# A minibinder for the edge strand of a Streptomyces Roadblock/LAMTOR2 domain

A phenylalanine, the only aromatic residue of the site, sat on an exposed β-strand of the target, a Roadblock/LAMTOR2 domain-containing protein from Streptomyces. A 66-residue minibinder was modelled against this strand and the surface beside it. All structures and effects on binding described here were predicted by computer, not measured in a laboratory.

Target sequence: MLAQNPGALVICDFLIGQEDVVVHTVATRERQAINPLAPAIQQQAGLDLEALSAYLKQAGEAGAGKPVVTASGNVAAVRLKLEGKGDAFLVVAVGDRPGAQDSARVSALAKALASQVR

Starting binder: MPTLRQRIVQTGDRIRITVTLTDDDGDEKTVTIRMDSDGDPDEIRERVLELLAAVVKRFFFYFLFN

A model of the two together, with the target as the first chain:
Amino acid sequence: MLAQNPGALVICDFLIGQEDVVVHTVATRERQAINPLAPAIQQQAGLDLEALSAYLKQAGEAGAGKPVVTASGNVAAVRLKLEGKGDAFLVVAVGDRPGAQDSARVSALAKALASQVR
Amino acid sequence: MPTLRQRIVQTGDRIRITVTLTDDDGDEKTVTIRMDSDGDPDEIRERVLELLAAVVKRFFFYFLFN
């Protein structure tokens, strides 16, 4: 069948009105679509391995459409609800480093994107 | 893994959009589009989010069914 294409990645990087936002999205044929995004989450949120592991579990256990914000406040991950088998995740990062970002802002962006992708 | 990357940069009244597609073999194709925009940054950002959502749906649908 289509074993050679186990997933697909869309990345959008936009700088509008002095606000830098990066969105990573991935769909996979297997569960745990958040795992391919783990390096990006770690780098953007500044997490050590223990914090990253805990975050991935928390975000992976949240329901589709429910963003989970990193303790740094600048990154949110949300599972996407897509038709069919497989899994999909979206990660929004605002700014290029942890701290100082309004966690409500990044959560709202992630939630808005997840609701528009059905 | 096939990848679509978009980069959208507003500078003054201008917007530059770069779209790069990378296939399974690592071959890349890039298109750059330049346009004028006199819109409010918040309005432009909202439109960018709508575009991103549409692109994600179409790109994932294509690869999940092929």
């Amino acid at each position: 069948m289509l074993a050679q294409n186990p997933g697909a990645l869309v990345i959008c990087d936009f700088l509008i009105g002095q606000e830098d936002v990066v969105v990573h999205t991935v769909a996979t044929r297997e569960r745990q679509a958040i795992n391919p995004l783990a390096p990006a989450i770690q780098q953007q949120a500044g997490l050590d391995l223990e914090a990253l592991s805990a975050y991935l579990k928390q975000a992976g256990e949240a329901g589709a459409g429910k963003p989970v914000v990193t303790a740094s406040g600048n990154v949110a991950a949300v599972r996407l609800k897509l038709e069919g088998k497989g899994d999909a995740f979206l990660v929004v990062a605002v700014g290029d480093r942890p701290g100082a970002q309004d966690s409500a802002r990044v959560s709202a962006l992630a939630k808005a994107l997840a609701s528009q992708v059905r | 893994m096939p990848t679509l990357r978009q980069r959208i940069v507003q500078t003054g009244d201008r917007i530059r959009i770069t779209v790069t597609l990378t296939d399974d073999d690592g071959d890349e194709k890039t298109v750059t589009i330049r346009m004028d925009s006199d819109g409010d940054p918040d309005e432009i950002r909202e439109r960018v989010l709508e575009l991103l959502a549409a692109v994600v749906k179409r790109f994932f649908f294509y690869f999940l069914f092929n």

The binder's first strand and the loop before it paired with the target backbone from L9 to L15. Its helix lay alongside, running from target G17 and E19, across a largely nonpolar surface that included F14, C12 and V10, to target R29. A script chose the mutations and applied them to the best design so far, initially the starting binder.

## The helix ends and the paired strand

The first design combined P41E and R45A and was predicted to bind far more weakly. At the start of the binder helix, P41 had rested against target G17, while R45 had touched target F14, hydrogen-bonded to the I16 backbone and formed a salt bridge with E19. Alanine cannot make those polar bonds, but the complex could not be modelled reliably, and the effects of the two mutations could not be separated.

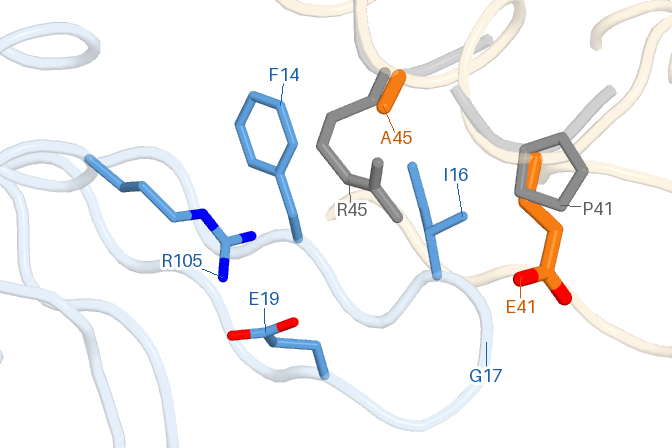
Binder mutations P41E and R45A are shown with old side chains in gray, new ones in orange, and target F14, I16, G17, E19 and R105 in blue. Dashes in these pictures mark polar contacts in a single prediction; only those that persist from model to model count as bonds in the text.

With L4K and F65L, the design was expected to be a much weaker binder. Binder L4 had paired with the backbone of target L9 and I11 and laid its side chain on V10, whereas binder F65, at the helix tip, had no consistent partner. No dependable binding mode emerged. A charged lysine beside a nonpolar valine was a plausible cause, although it was never tested alone.

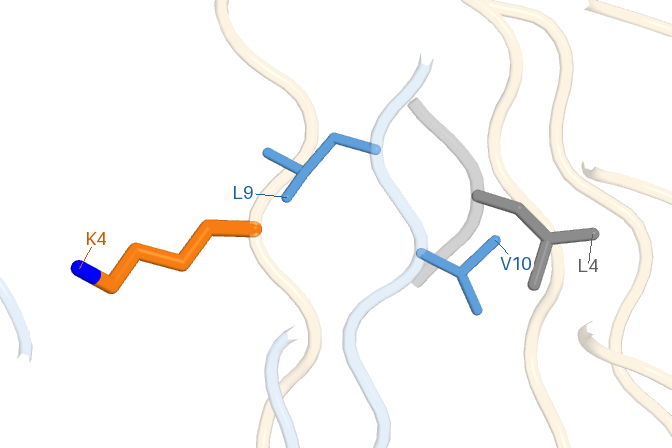
Binder L4K is laid onto the earlier design's pose, next to target L9 and V10.

R45Q by itself was expected to reduce affinity greatly. The glutamine hydrogen-bonded to target R105, relieving a close approach of two positive charges, but gave up the contacts with target F14, I16 and E19. Binder P41 also left target G17. The arginine's reach and salt bridge apparently outweighed any repulsion it suffered.

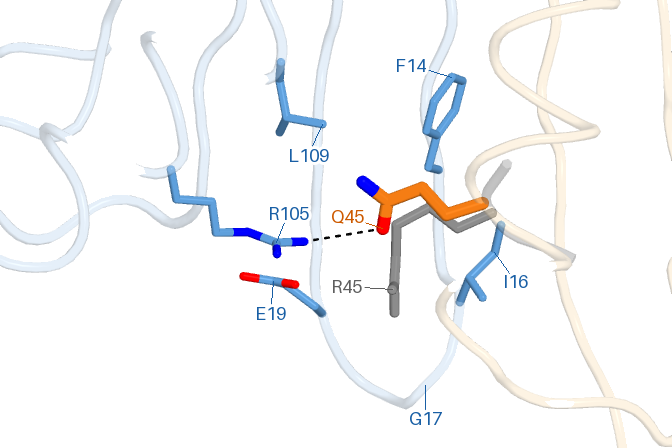
Binder R45Q appears among target F14, I16, G17, E19, R105 and L109.

Pairing R45Q with A53V gave a design far inferior by the score to the starting binder. Here the glutamine lay against target F14 and I16, still without a bond to E19. In mid-helix, the new valine reached target V117 as well as Q116, and binder K57 bonded to the target Q116 backbone, while binder L52 lost target L113. These gains seemingly could not replace the arginine.

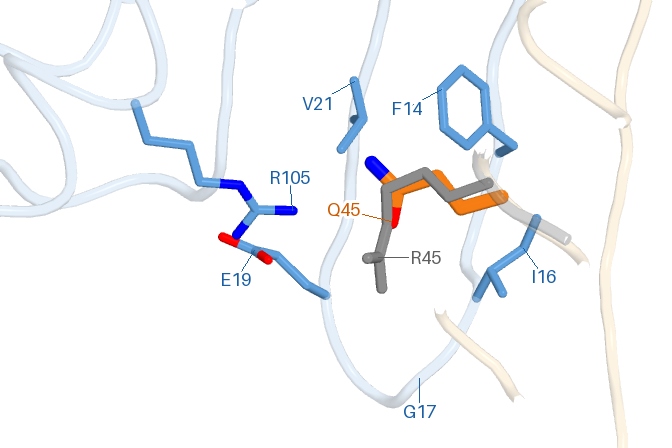
Binder R45Q is drawn with target F14, I16, G17, E19, V21 and R105.

## The binder's termini and the surface around target A8

P2N, in the loop leading into the binder strand, was predicted to bind more weakly. Both residues made the same backbone hydrogen bond with target L9, so the contacts did not explain the drop. Proline's restricted backbone may have helped hold the loop ready for pairing.

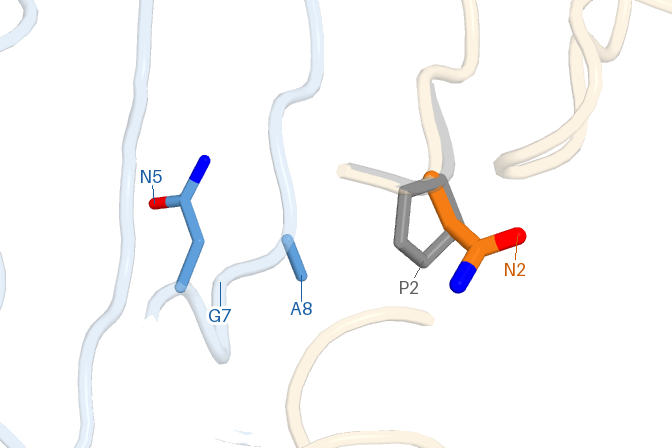
Target N5, G7 and A8 are shown beside binder P2N.

T3I together with L64A was expected to reduce affinity sharply. On the binder strand, T3 had leaned on target L9, and near the helix tip the backbone of L64 had bonded to target R29. The new design could not be placed on the target with confidence. Alanine could in principle keep a backbone bond, so the old contacts offered no clear cause.

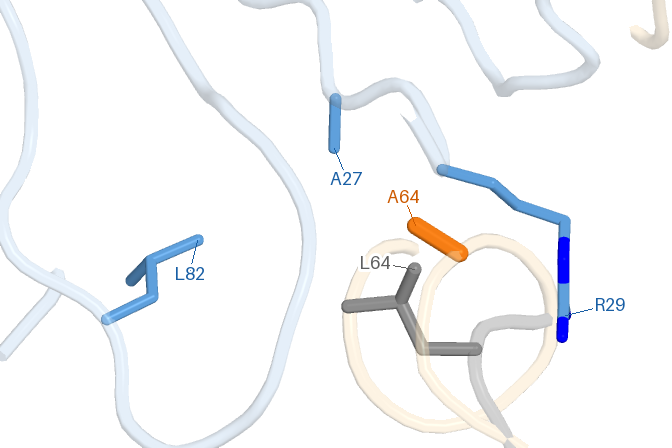
Binder L64A is shown near target A27, R29 and L82.

The helix mutations V56I and F63L left predicted binding about the same and were not kept. Isoleucine met the same target residues as valine, V10, T25 and V117, suggesting room for a slightly larger nonpolar group. Binder F63 had touched target A8 and bonded through its backbone to R29, whereas leucine only grazed those residues and target L2.

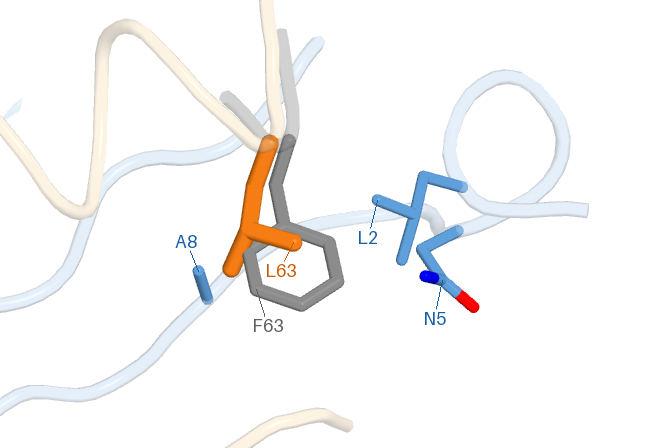
Binder F63L is drawn beside target L2, N5 and A8.

F63Y alone was likewise level by the score, and the starting binder remained the best design so far. Tyrosine merely brushed target L2, N5, A8 and R29. Loosening the A8 contact and losing the R29 bond carried no evident cost, which suggested that binder position 63 contributed little in this background.

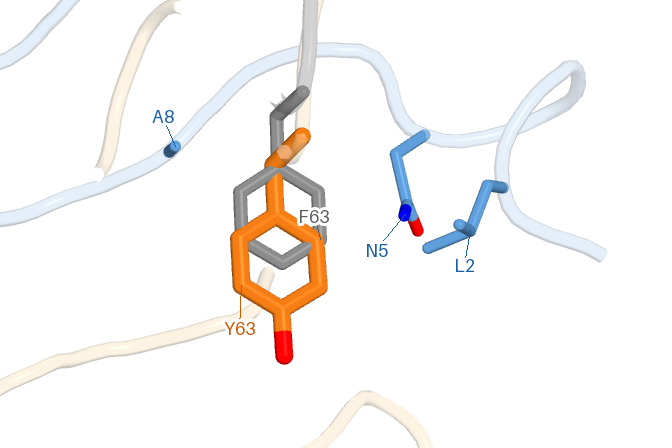
Binder F63Y appears with target L2, N5 and A8.

## Along the paired strand

The design carrying Q10L and E50A was predicted to bind far more weakly. Binder Q10, at the far end of the strand pairing, had made a backbone bond with target L15, touched I16 and hydrogen-bonded to the G17 backbone. Binder E50, on the helix, had scarcely reached target Q116. Losing the glutamine amide was the likelier problem, but no reliable complex was available to support that reading.

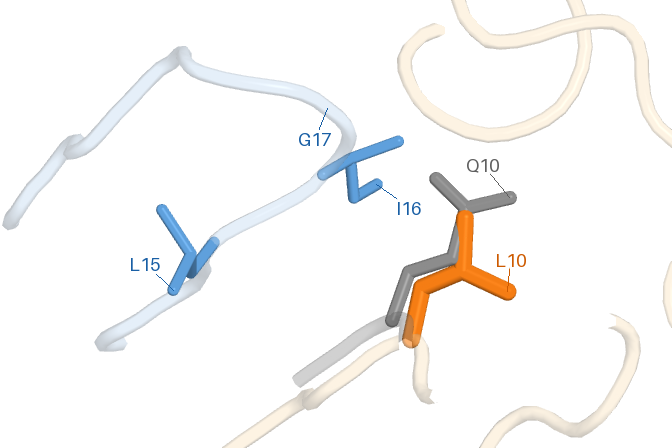
Binder Q10L is shown against target L15, I16 and G17.

P2M with V9D was far inferior by the score. Binder P2 had bonded to the backbone of target L9, and binder V9 had only skimmed target L15; after mutation, the binder's placement was uncertain. Aspartate is a poor strand former, and replacing the proline had already been unfavorable, so either change could have contributed.

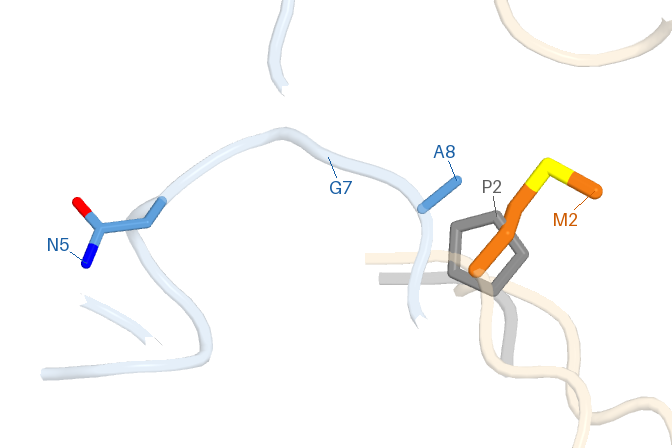
Binder P2M is drawn near target N5, G7 and A8.

L4F and F63L together made no appreciable difference to expected affinity and were not carried forward. Phenylalanine preserved the backbone pairing with target L9 and I11 and still covered V10. This time, binder L63 retained the contact with target A8 and the backbone bond to R29. Set beside the lysine design, this suggested that nonpolar character mattered more than exact size at binder position 4.

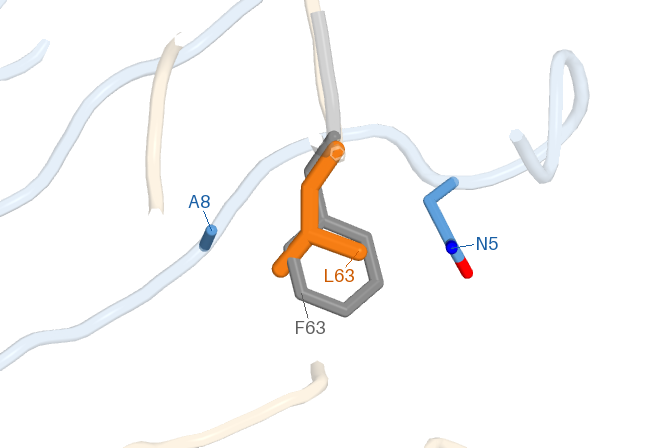
Target N5 and A8 are shown with binder F63L.

Combining Q6P with F63L was expected to give a much weaker binder. Binder Q6 had sat in the middle of the pairing, bonded to the backbone of target I11 and D13 with its side chain on C12. No trustworthy arrangement was found for the mutant. Proline lacks the backbone NH needed for such pairing and was the probable cause, since F63L had appeared in two neutral designs.

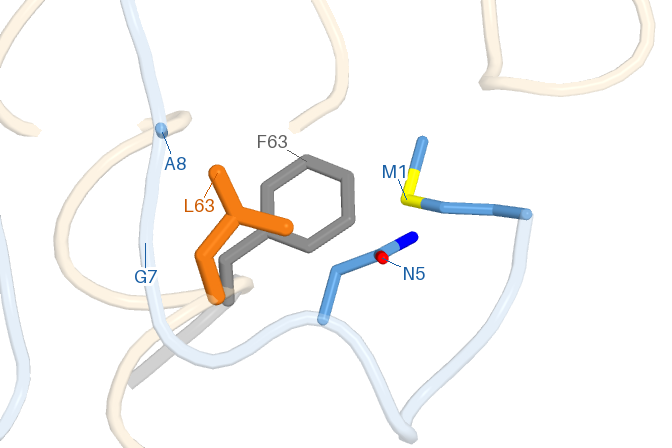
Binder F63L appears alongside target M1, N5, G7 and A8.

P2A plus I8V was expected to reduce affinity by a large margin. Both positions kept their backbone bonds, but the shorter valine no longer reached target F14, and binder L52 lost target L113. New contacts from binder R7, F60 and F65 to target D13, L82 and E83, respectively, did not compensate. A looser loop and poorer coverage of the target's aromatic ring may both have counted.

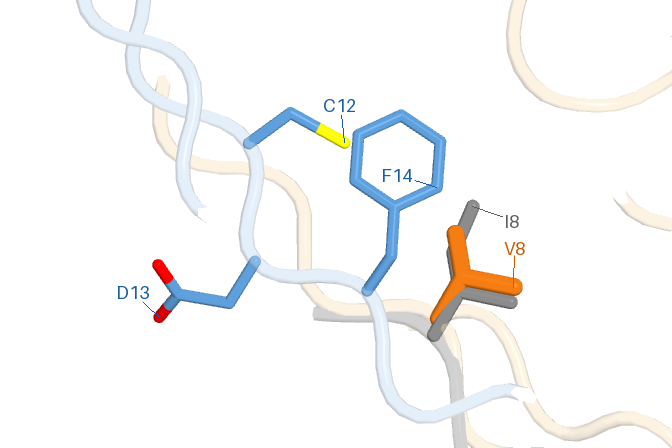
Binder I8V is shown with target C12, D13 and F14.

The Q6M design was predicted to bind more tightly and became the best design so far. Methionine kept the backbone bonds with target I11 and D13 and lay on C12, just as glutamine had. With the partners unchanged, the gain probably came from chemistry: a nonpolar thioether suits a cysteine neighbor and costs less to remove from water than an amide. Subsequent designs carried M6.

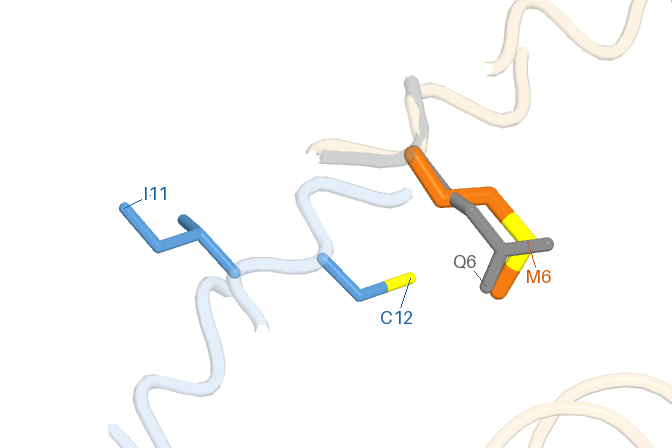
Binder Q6M is drawn next to target I11 and C12.

## The helix face and the adjoining strand

Adding L52M and V56H gave a design far inferior by the score to Q6M alone. In mid-helix, methionine kept target C12 and L113 but lost V23. Histidine stayed against target V10, T25 and V117 and added a hydrogen bond to T25, perhaps too little payment for burying a polar ring. Binder R5 gained a salt bridge with target D13, but binder P41 left target G17, and binder R45 moved away from target F14 and R105, suggesting a less well-seated helix.

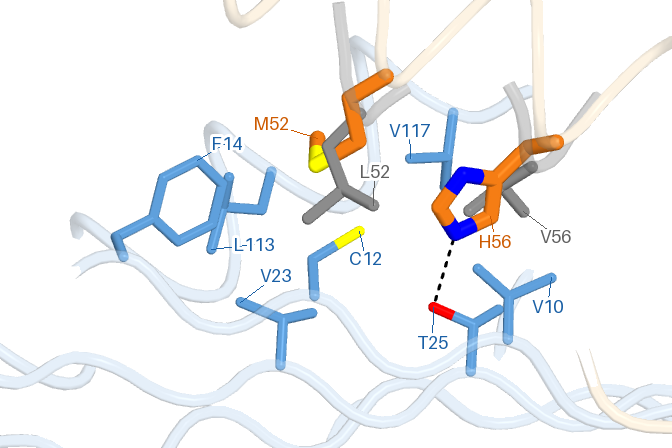
Binder L52M and V56H are shown among target V10, C12, F14, V23, T25, L113 and V117.

V48I and L64F together were expected to enhance affinity, and both joined M6 in the best design so far. In the Q6M design, binder V48 had touched only target F14; isoleucine spanned F14 and I16. At binder position 64, phenylalanine kept target A27 and reached G86, giving up G7 and the backbone bond to R29. Binder P2, R45 and F63 also gained contacts with target A8, I16 and G7, respectively. Fuller nonpolar packing was a reasonable explanation, though neither mutation was tested alone.

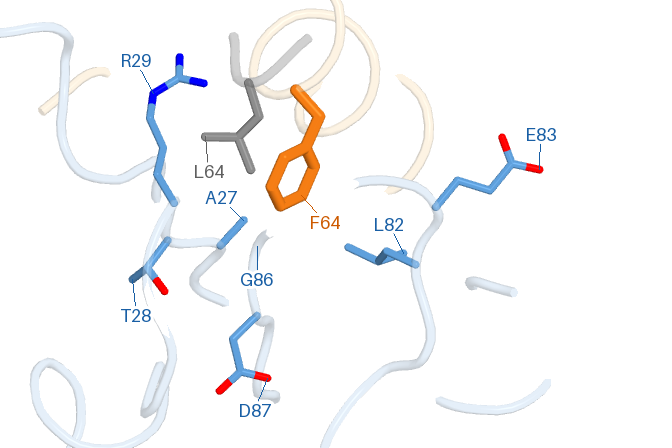
Binder L64F appears with target A27, T28, R29, L82, E83, G86 and D87.

On that background, the design with R5E and F59L was predicted to bind far more weakly. Glutamate still lay on target I11, but brought a negative charge to a position that had once paired with target D13. Binder F59 had covered target A8 and V10, while leucine hardly reached V10. Binder P2 lost target N5 and A8, and binder D24 lost its hydrogen bond to target N5, although binder F64 gained target T28 and R29. Charge, lost packing or both could have been responsible.

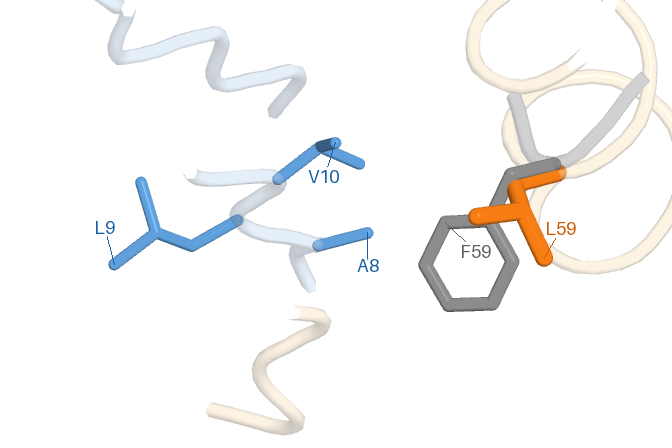
Binder F59L is drawn beside target A8, L9 and V10.

I8V on its own was expected to make a weaker binder than the best design so far. Valine kept the backbone bonds with target D13 and L15 and, this time, still touched F14. Binder R45, however, no longer lay closely against target I16 and E19. Isoleucine's extra carbon may have supported the fit of both strand and helix around the target's phenylalanine.

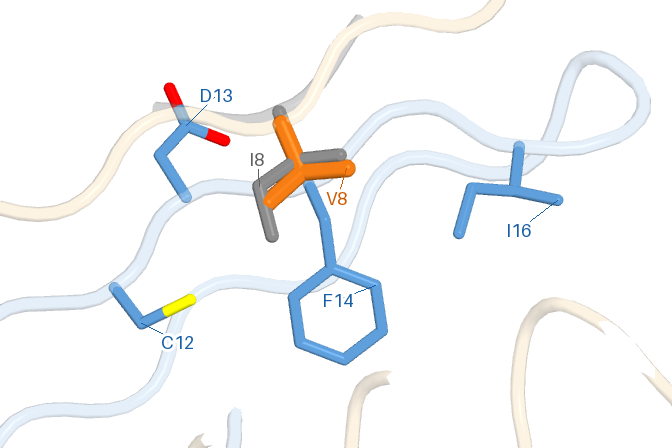
Target C12, D13, F14 and I16 are shown around binder I8V.

I44F combined with F63I was expected to reduce affinity greatly. Binder position 44 still touched target I16, so its added bulk found no new partner. Binder F63 had by now spread over target N5 to A8 and A27 to R29, and isoleucine kept only A8. Binder P2, Q10 and D24 also lost their links to target A8, G17 and N5. New contacts from binder R5 and R7 to target D13, and from binder K57 to the target R118 backbone, did not make up the difference. Crowding at one end of the helix or lost coverage at the other may have been the cause.

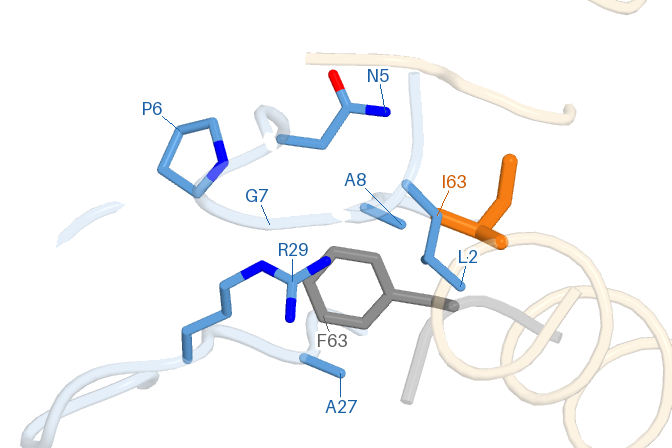
Binder F63I is shown with target L2, N5, P6, G7, A8, A27 and R29.

## The whole interface

The best design overall carried Q6M, V48I and L64F. It had a confidently modelled interface and was predicted to bind far more tightly than the starting binder.

Final binder: MPTLRMRIVQTGDRIRITVTLTDDDGDEKTVTIRMDSDGDPDEIRERILELLAAVVKRFFFYFFFN

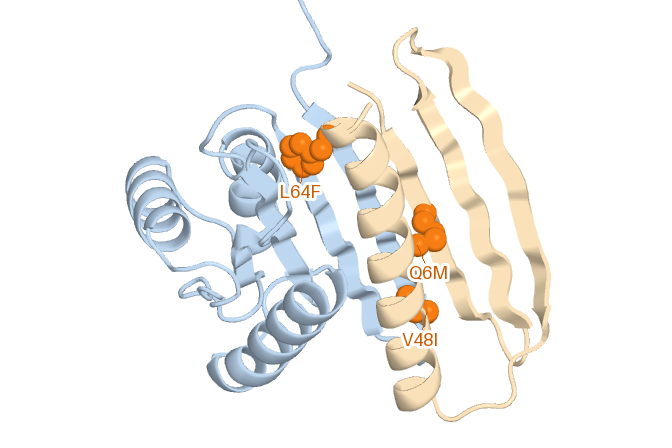
The whole final complex is shown with the target in pale blue, the binder in pale orange, and the Q6M, V48I and L64F side chains as orange spheres.

The predictions favored a binder that paired its backbone with target L9 to L15 and covered the neighboring side chains with nonpolar groups. On the binder strand, that meant leucine or phenylalanine at position 4 over target V10, methionine at 6 over target C12, and isoleucine at 8 against target F14. Binder P2 and Q10 were best left flanking them, though only the proline was tested alone.

On the helix, the predictions favored arginine at 45, facing target E19 and the I16 backbone, followed by a nonpolar face. This comprised isoleucine at 48, leucine at 52, valine or isoleucine at 56, and phenylalanines at 59, 60, 63 and 64 around target A8, V10 and A27. Most of that evidence came from paired mutations, and binder L49 and F60 contacted the target but were never varied. Position 63 tolerated leucine or tyrosine early on, but may have mattered more once its contacts broadened.

The clearest changes to avoid were replacing binder R45 or P2 and shortening I8. Paired mutations also argued against proline within the strand, charge at position 4, acidic residues at 5 or 9, and a polar ring at 56. Added hydrogen bonds did not rescue designs that lost packing elsewhere, and the computed gains came with nonpolar side chains fitted around an intact strand pairing.